# Minibinder variants against a Selenomonas head-tail connector protein

Target sequence: MAVTLAQVKDYLRIDADHENALLGTFMAAADSYLVAAVDGFTDKLSDTDFASKADMVKLALVSEMYRNRDPSNDQRTSFPYYIQSMIAQLQYWGDVVTEENSS

Starting binder: SDIEDLKERTQEQLEEAAEDPDKAAEILEEFKREVEKQKEDIDSLELFFPIVPVVKAASKILDKIKDSKERKKFRSALRGLAYLAWQIAASIN

In silico complex, binder last:
């Protein structure tokens, strides 16, 4: 599953091309974090509903990186709670509905 | 470049340590420390880009770890590196 640069630019309302490499880097950072934060992330992408949610989370991560690049605000120590909640939904995908199915 | 060489060496070390999650975690922590040292000398964009393939290589190791305790331990190290990548990305101007 892939979020494209065009989708990211549309989401952020960016028309110009001079930041394309930077946006690609933020997209890679979001991918890297999700791979590390979510067990079996790559394998779970075969579930199209999971993949759609993961795309939304990736867009949120890229948006956070893009909008909040000001190093003068050194208080950043964690993601905003809404992002943390979205990542938790990916980590615990299916647990609320399918917990009894794993038995 | 120096950071590209570090990336390649780390990928090789992780492959060699694929059967030893504790050693693989130490390799990730060493990579993280070296990345932190380079922050003073290398632009954040150039420093960030090589981290991605290291995280991907380590994720393949994570997927191979069957013991739940070893898996948790290695993921903790991998998550630390991914968070550093996030911090570096946030400093890109």
């Amino acid at each position: 599953m892939a979020v494209t640069l065009a989708q990211v630019k549309d989401y952020l309302r960016i028309d110009a091309d001079h930041e394309n490499a930077l946006l690609g880097t933020f997209m890679a950072a979001a991918d890297s974090y999700l791979v590390a934060a979510v067990d079996g992330f790559t394998d779970k992408l075969s579930d199209t509903d999971f993949a759609s949610k993961a795309d939304m989370v990736k867009l949120a991560l890229v948006s956070e990186m893009y909008r909040n690049r000001d190093p003068s605000n050194d208080q950043r120590t964690s993601f905003p709670y809404y992002i943390q909640s979205m990542i938790a939904q990916l980590q615990y995908w299916g647990d609320v509905v399918t917990e009894e199915n794993s038995s | 470049s120096d950071i590209e060489d570090l990336k390649e060496r780390t990928q090789e070390q992780l492959e060699e340590a694929a059967e030893d999650p504790d050693k693989a975690a130490e390799i990730l922590e060493e990579f993280k420390r070296e990345v932190e040292k380079q922050k003073e000398d290398i632009d954040s964009l150039e420093l960030f880009f090589p981290i991605v393939p290291v995280v991907k290589a380590a994720s393949k190791i994570l997927d191979k770890i069957k013991d739940s305790k070893e898996r948790k331990k290695f993921r903790s190290a991998l998550r630390g590196l991914a968070y550093l990548a996030w911090q570096i990305a946030a400093s890109i101007n």

The site on this Selenomonas head-tail connector protein centered on a largely nonpolar helical surface, including target Thr25, Phe26, Ala29, Tyr33, Ala36 and Met65. Target Asp39 and a loop from Arg69 to Phe79 bordered it. The 93-residue binder faced the site mainly with its third and fourth helices.

Every structure and outcome here was computed by a model, and none was measured. Each variant was built on the baseline, the best design up to that point, and compared with it.

## p.Ala82Ser + p.Ala89Arg

In helix 4, binder Ala82 rested on target Tyr33 and Ala89 on target Phe26. The modelled interaction got weaker, and the baseline stayed. The variant had no reliable placement on the target. Polar side chains may have suited these aromatic contacts poorly, though either mutation could have been responsible.

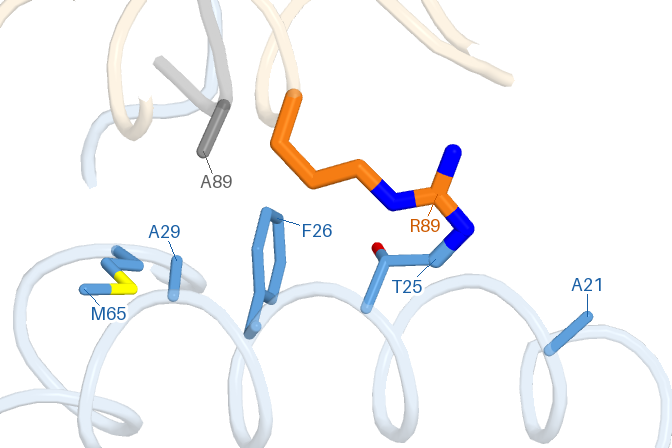
p.Ala89Arg near target Thr25, Phe26 and Met65, with the old side chain gray, the new one orange and target residues blue. Here and below, any dashes link polar atoms that lie close in one sampled model; the description keeps to bonds found in a majority of the models.

## p.Val52Leu + p.Tyr83Met

Binder Val52, in helix 3, grazed target Ala28 and Ser32. Tyr83, in helix 4, lay against target Tyr33 and Thr77 and hydrogen-bonded to the backbone of target Thr77 and Ser78. The pair was more likely to bind, by the model, and became the baseline.

Leu52 remained marginal. Met83 gave up the hydrogen bonds but packed against target Tyr33, Thr77, Ser78 and Phe79, while binder Gln87 gained a hydrogen bond to the backbone of target Arg76. Flexible methionine may have fitted better between helix and loop, although it was not tested alone.

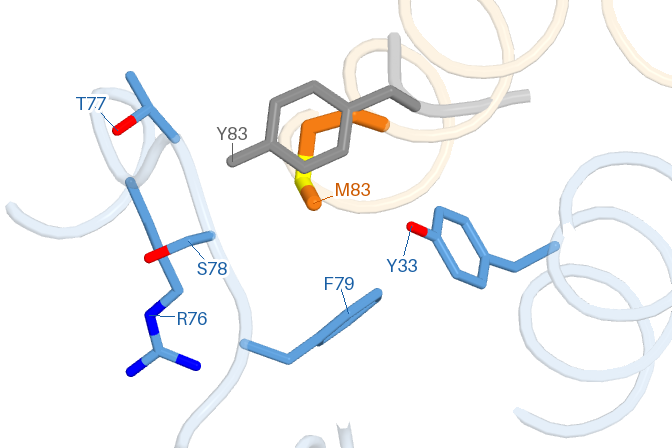
p.Tyr83Met beside target Tyr33, Thr77, Ser78 and Phe79.

## p.Ala82Phe

This mutation put an aromatic ring where binder Ala82 met target Tyr33. Predicted binding became much weaker, so it was dropped. The model found no dependable complex, suggesting that the helices lay too close here to admit a ring.

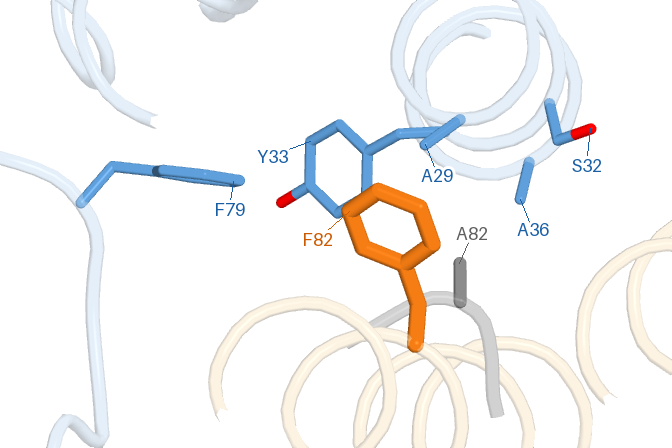
p.Ala82Phe near target Ser32, Tyr33 and Ala36.

## p.Leu45Phe + p.Ala82Leu + p.Ala89His

Binder Leu45, in helix 3, brushed target Thr25. Ala82 sat on target Tyr33, and Ala89 lightly touched target Thr25, Phe26, Ala29 and Met65. The model rated this variant far less likely to bind, and it was discarded. Its position on the target was uncertain. All three side chains had grown, and crowding at 82 would fit the phenylalanine result.

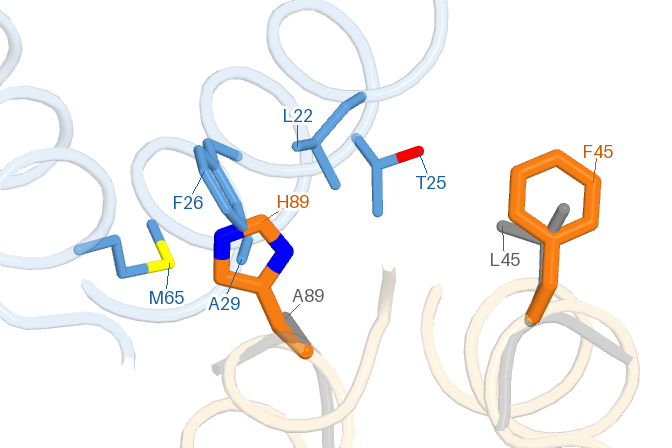
p.Ala89His and p.Leu45Phe, overlaid on the baseline's pose, near target Leu22, Thr25, Phe26 and Met65.

## p.Lys39Arg + p.Ile42Thr + p.Asn93Ser

Binder Lys39, in helix 2, just reached target Asp74. In the binder's loops, Ile42 had no lasting target contact and Asn93 skimmed target Leu22. Together the mutations strengthened the modelled interaction and were kept.

Arg39 formed a salt bridge with target Asp74, Thr42 stayed clear, and Ser93 grazed target Arg69. Arginine's broad charged group pairs well with a carboxylate, making the bridge a plausible but unisolated cause.

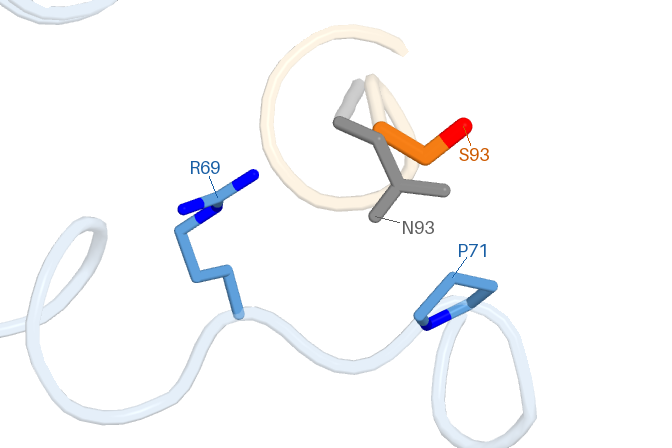
p.Asn93Ser near target Arg69 and Pro71.

## p.Phe48Tyr + p.Arg71Lys + p.Ala90Arg

Binder Phe48, in helix 3, covered target Thr25, Ala28 and Ala29. In helix 4, Arg71 made a salt bridge with target Asp39, and Ala90 brushed target Met65, Arg69 and Asp70. Binding was far less likely, by the model, and the baseline stood. No trustworthy arrangement emerged. A hydroxyl on a nonpolar patch, an altered salt bridge or a bulky positive group near target Arg69 could each have contributed.

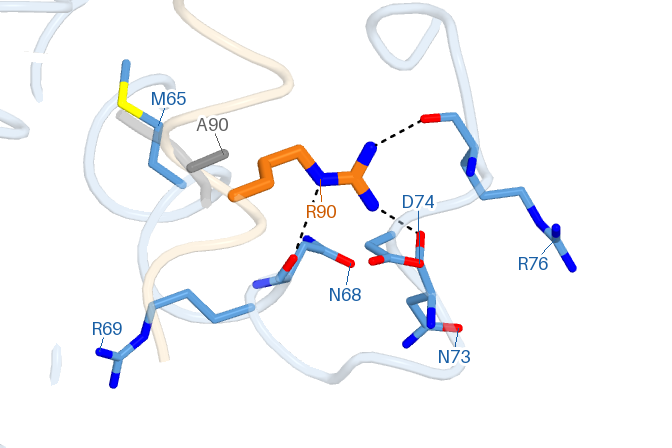
p.Ala90Arg near target Met65, Arg69 and Asp74.

## p.Leu78Gln

Binder Leu78, in helix 4, packed against target Ala36. This single mutation greatly weakened the modelled interaction and was rejected. Gln78 still reached the same alanine, so the problem was probably chemical: a methyl group offers a polar amide no hydrogen-bonding partner.

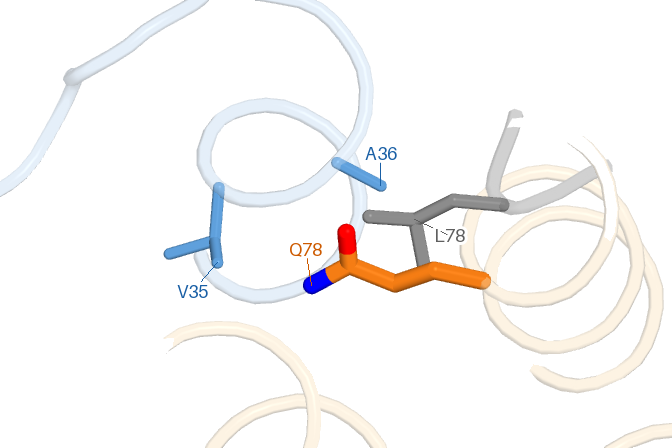
p.Leu78Gln beside target Val35 and Ala36.

## p.Arg71Met + p.Leu78Ile + p.Met83Lys

Binder Arg71 paired with target Asp39, Leu78 met target Ala36, and Met83 lay against target Tyr33 and Phe79. Predicted binding fell sharply, leaving the baseline in place. The model could not dock the variant with confidence. Losing the charge at 71, changing the branching at 78 and placing a charge among aromatic rings at 83 were all possible costs.

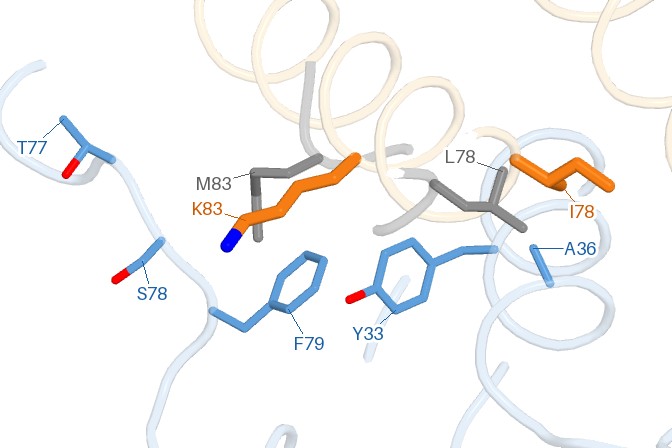
p.Met83Lys and p.Leu78Ile near target Tyr33, Ala36 and Phe79.

## p.Phe48Tyr + p.Phe49Arg + p.Ser91Lys

In helix 3, binder Phe48 covered target Thr25, Ala28 and Ala29, while Phe49 grazed target Thr25. Ser91, in helix 4, brushed target Pro71. The modelled interaction was much weaker, and none of these was retained.

Tyr48 preserved the packing and added hydrogen bonds to the backbone of target Thr25 and Ala29. Arg49 lost contact, and Lys91 stayed peripheral. The contacts did not explain so large a drop, though replacing Phe49 might have disturbed the binder's own packing.

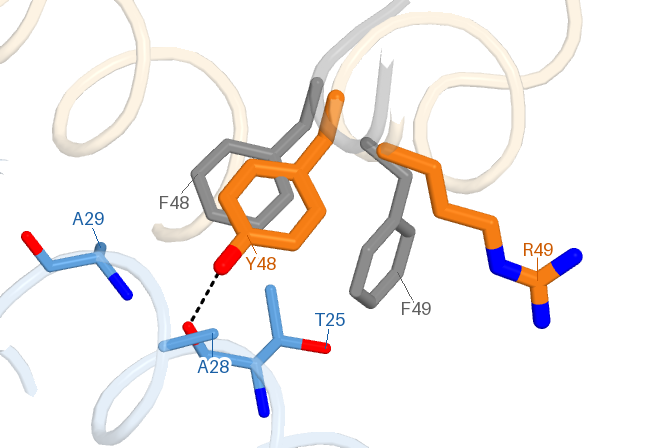
p.Phe48Tyr and p.Phe49Arg near target Thr25, Ala28 and Ala29.

## p.Ala90Gly

Binder Ala90 lightly touched target Met65, Arg69 and Asp70. Removing its methyl group made binding more likely, by the model, and the mutation joined the baseline. Gly90 kept the same light contacts, while binder Ala89 now packed on target Met65. Glycine usually costs helix stability, but here it may have let the helix end settle closer.

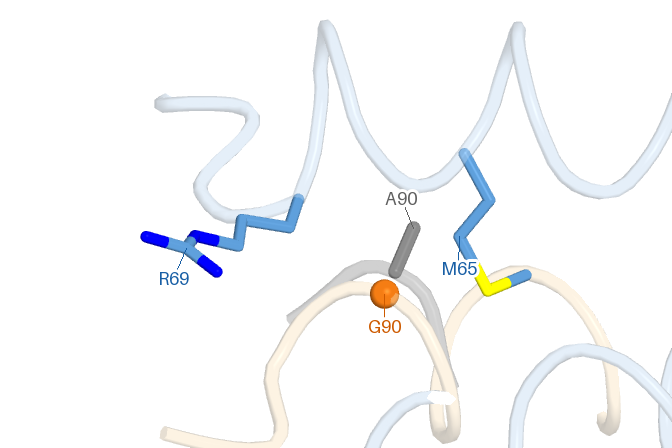
p.Ala90Gly beside target Met65 and Arg69.

## p.Leu52Arg + p.Arg79Lys + p.Gly90Ile

Binder Leu52 skimmed target Ala28 and Ser32. Arg79, in helix 4, touched target Ala37 and hydrogen-bonded to its backbone, and Gly90 grazed target Met65, Arg69 and Asp70. The combination was less likely to bind, by the model, and was set aside.

Arg52 gained a salt bridge with target Asp31, Lys79 touched target Ala36 and Ala37 without the hydrogen bond, and Ile90 pressed on target Arg69. Binder Trp86 lost contact with target Ala29 and Ala30. Bulk at 90 may have shifted the helix, outweighing the new contacts.

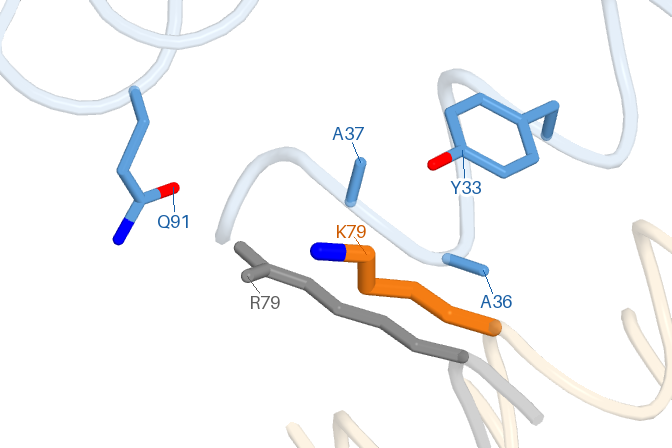
p.Arg79Lys near target Tyr33, Ala36 and Ala37.

## p.Trp86Val

Binder Trp86, in helix 4, reached target Ala29, Ala30, Leu61, Met65 and Phe79. With valine there, the modelled interaction got stronger, giving a new baseline.

Val86 kept only target Met65 and Phe79. However, binder Met83 gained target Arg76 and Ser78, and binder Ala89 moved from target Met65 to Phe26. The large indole had perhaps kept its neighbors from seating well.

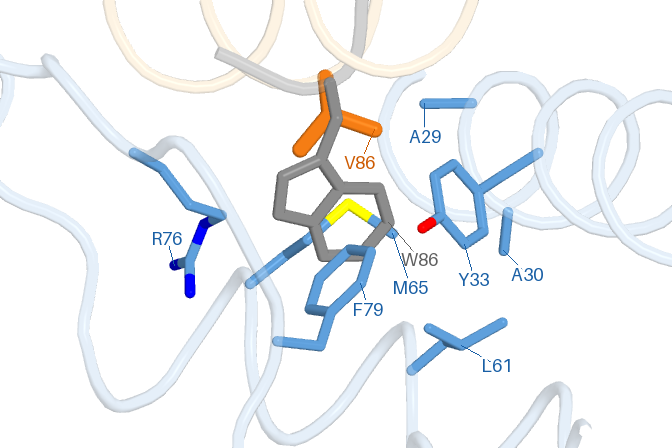
p.Trp86Val among target Ala29, Leu61, Met65 and Phe79.

## p.Arg79Thr

Binder Arg79 still packed against target Ala37 and hydrogen-bonded to its backbone. Threonine left predicted binding essentially unchanged and was not adopted. Thr79 touched target Ala36 and Ala37 without that bond, suggesting that the bond was dispensable or that the packing compensated.

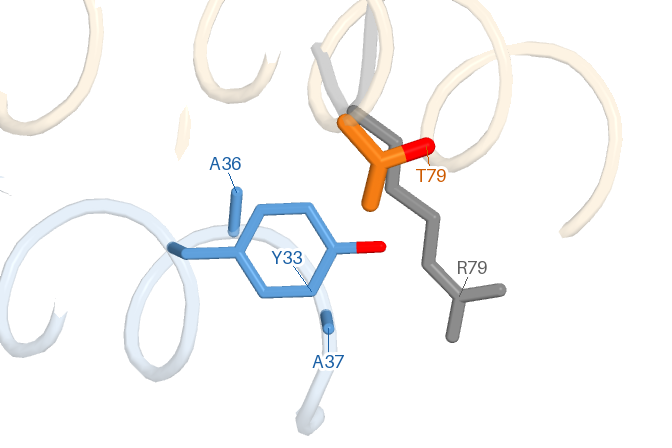
p.Arg79Thr beside target Tyr33, Ala36 and Ala37.

## p.Lys56Met + p.Ala82Ser

Binder Lys56, in helix 3, brushed target Val35, and Ala82 rested on target Tyr33. The model judged binding less likely, so the baseline held. Met56 packed on target Val35, and Ser82 kept the tyrosine contact. Both variants containing Ser82 had lost ground, hinting that a hydroxyl was unwelcome there, although neither isolated it.

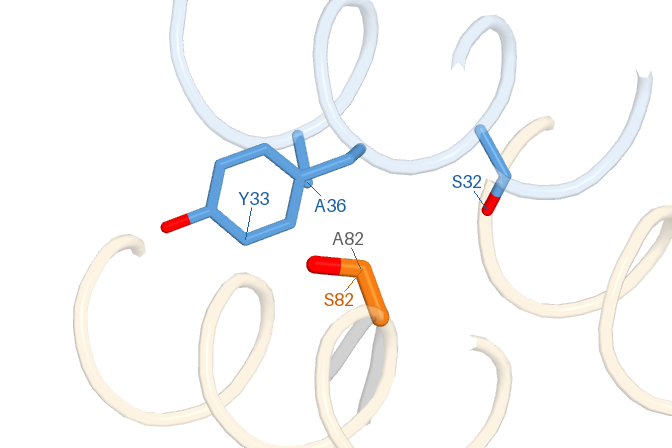
p.Ala82Ser near target Ser32, Tyr33 and Ala36.

## p.Asp43Pro + p.Ile65Val + p.Lys72Arg

Binder Asp43 and Ile65, in loops, and Lys72, in helix 4, had no persistent contact with the target. The modelled interaction weakened greatly, and the variant was dropped. The replacements made no steady contacts either, leaving the result unexplained. Proline's restricted backbone could have altered the binder's shape.

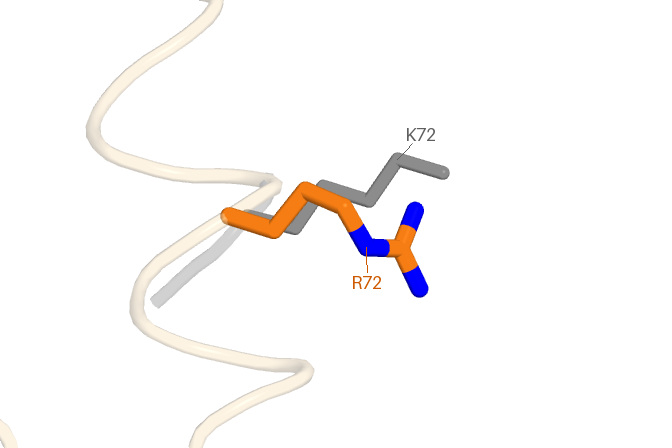
p.Lys72Arg, with no target residue near enough to draw.

## p.Asp22Lys + p.Gln38Leu + p.Arg79Thr

Binder Asp22 and Gln38, in helix 2, made no steady target contact, while Arg79 held target Ala37 as before. This variant was more likely to bind, by the model, and was carried forward.

Lys22 and Leu38 stayed off the interface, and Thr79 now packed on target Tyr33. Binder Asp63 also no longer lay close to target Asp43, which may have eased charge repulsion. Since p.Arg79Thr alone had been neutral, the gain probably involved an indirect effect of one or both other mutations.

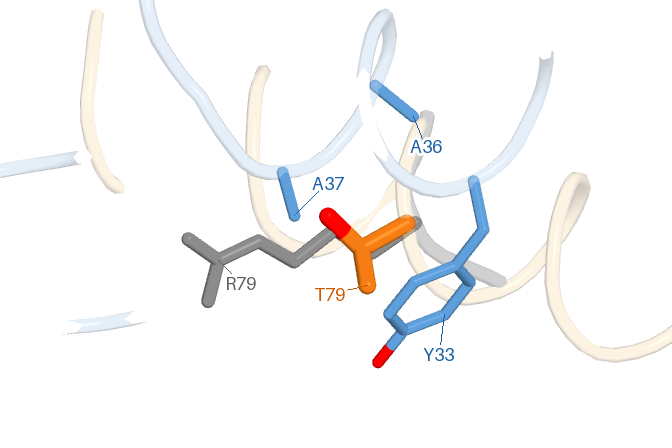
p.Arg79Thr near target Tyr33, Ala36 and Ala37.

## p.Arg39Thr + p.Phe48Pro + p.Met83Tyr

Binder Arg39 now hydrogen-bonded to the backbone of target Asp74, and Phe48 covered target Thr25, Ala28 and Ala29. Met83 touched target Tyr33 and the stretch from Arg76 to Phe79. Predicted binding became far weaker, and the baseline was retained.

Thr39 lost the target, and Pro48 kept only target Thr25. Tyr83 preserved methionine's contacts and hydrogen-bonded to the backbone of target Ser78. Lost contacts at 39 and 48, and proline's tendency to disrupt helices, were the likelier causes.

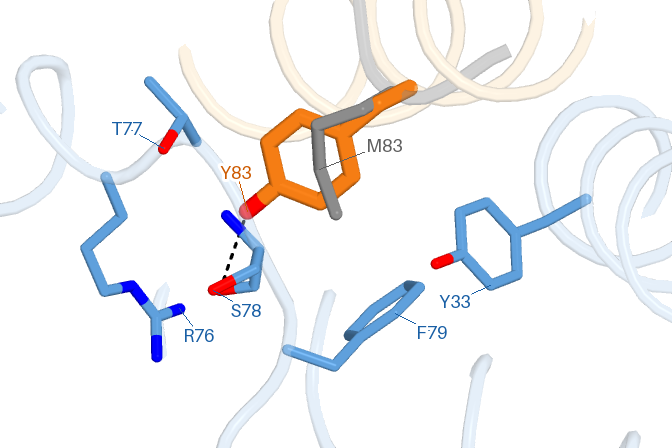
p.Met83Tyr beside target Tyr33, Arg76, Ser78 and Phe79.

## The resulting design

The best design was the baseline established by p.Asp22Lys + p.Gln38Leu + p.Arg79Thr. It also carried p.Lys39Arg + p.Ile42Thr + p.Val52Leu + p.Tyr83Met + p.Trp86Val + p.Ala90Gly + p.Asn93Ser. By the model, it was far more likely to bind than the starting binder, and its interface was predicted with confidence.

Final binder: SDIEDLKERTQEQLEEAAEDPKKAAEILEEFKREVEKLREDTDSLELFFPILPVVKAASKILDKIKDSKERKKFRSALTGLAMLAVQIAGSIS

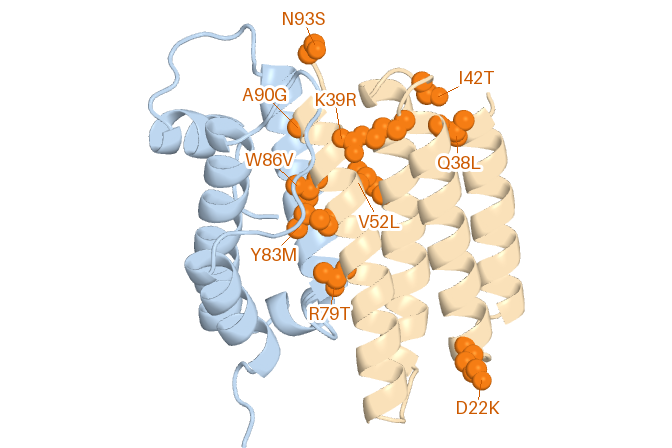
The final complex, with the target pale blue, the binder pale orange and side chains that differ from the start as orange spheres.

## What the predictions favored

The predictions favored a close-fitting, nonpolar face on binder helix 4. The clearest evidence came from single mutations: leucine over glutamine at 78 against target Ala36, alanine over phenylalanine at 82 against target Tyr33, valine over tryptophan at 86 against target Met65 and Phe79, and glycine over alanine at 90.

Less directly, they supported flexible Met83 between target Tyr33 and the loop, small Ala89 on target Phe26, and aromatic Phe48 over target Thr25, Ala28 and Ala29. Position 79 accepted arginine or threonine. Polar contacts lined the rim, where binder Arg71 and Arg75 paired with target Asp39, and binder Arg39, Gln87 and Ser91 bonded to the backbone of the target loop.

The features to avoid were bulk at binder position 82 and probably 89 and 90, polar groups in the nonpolar center, and possibly proline in or just before helix 3. Extra hydrogen bonds or salt bridges did not by themselves ensure stronger predicted binding.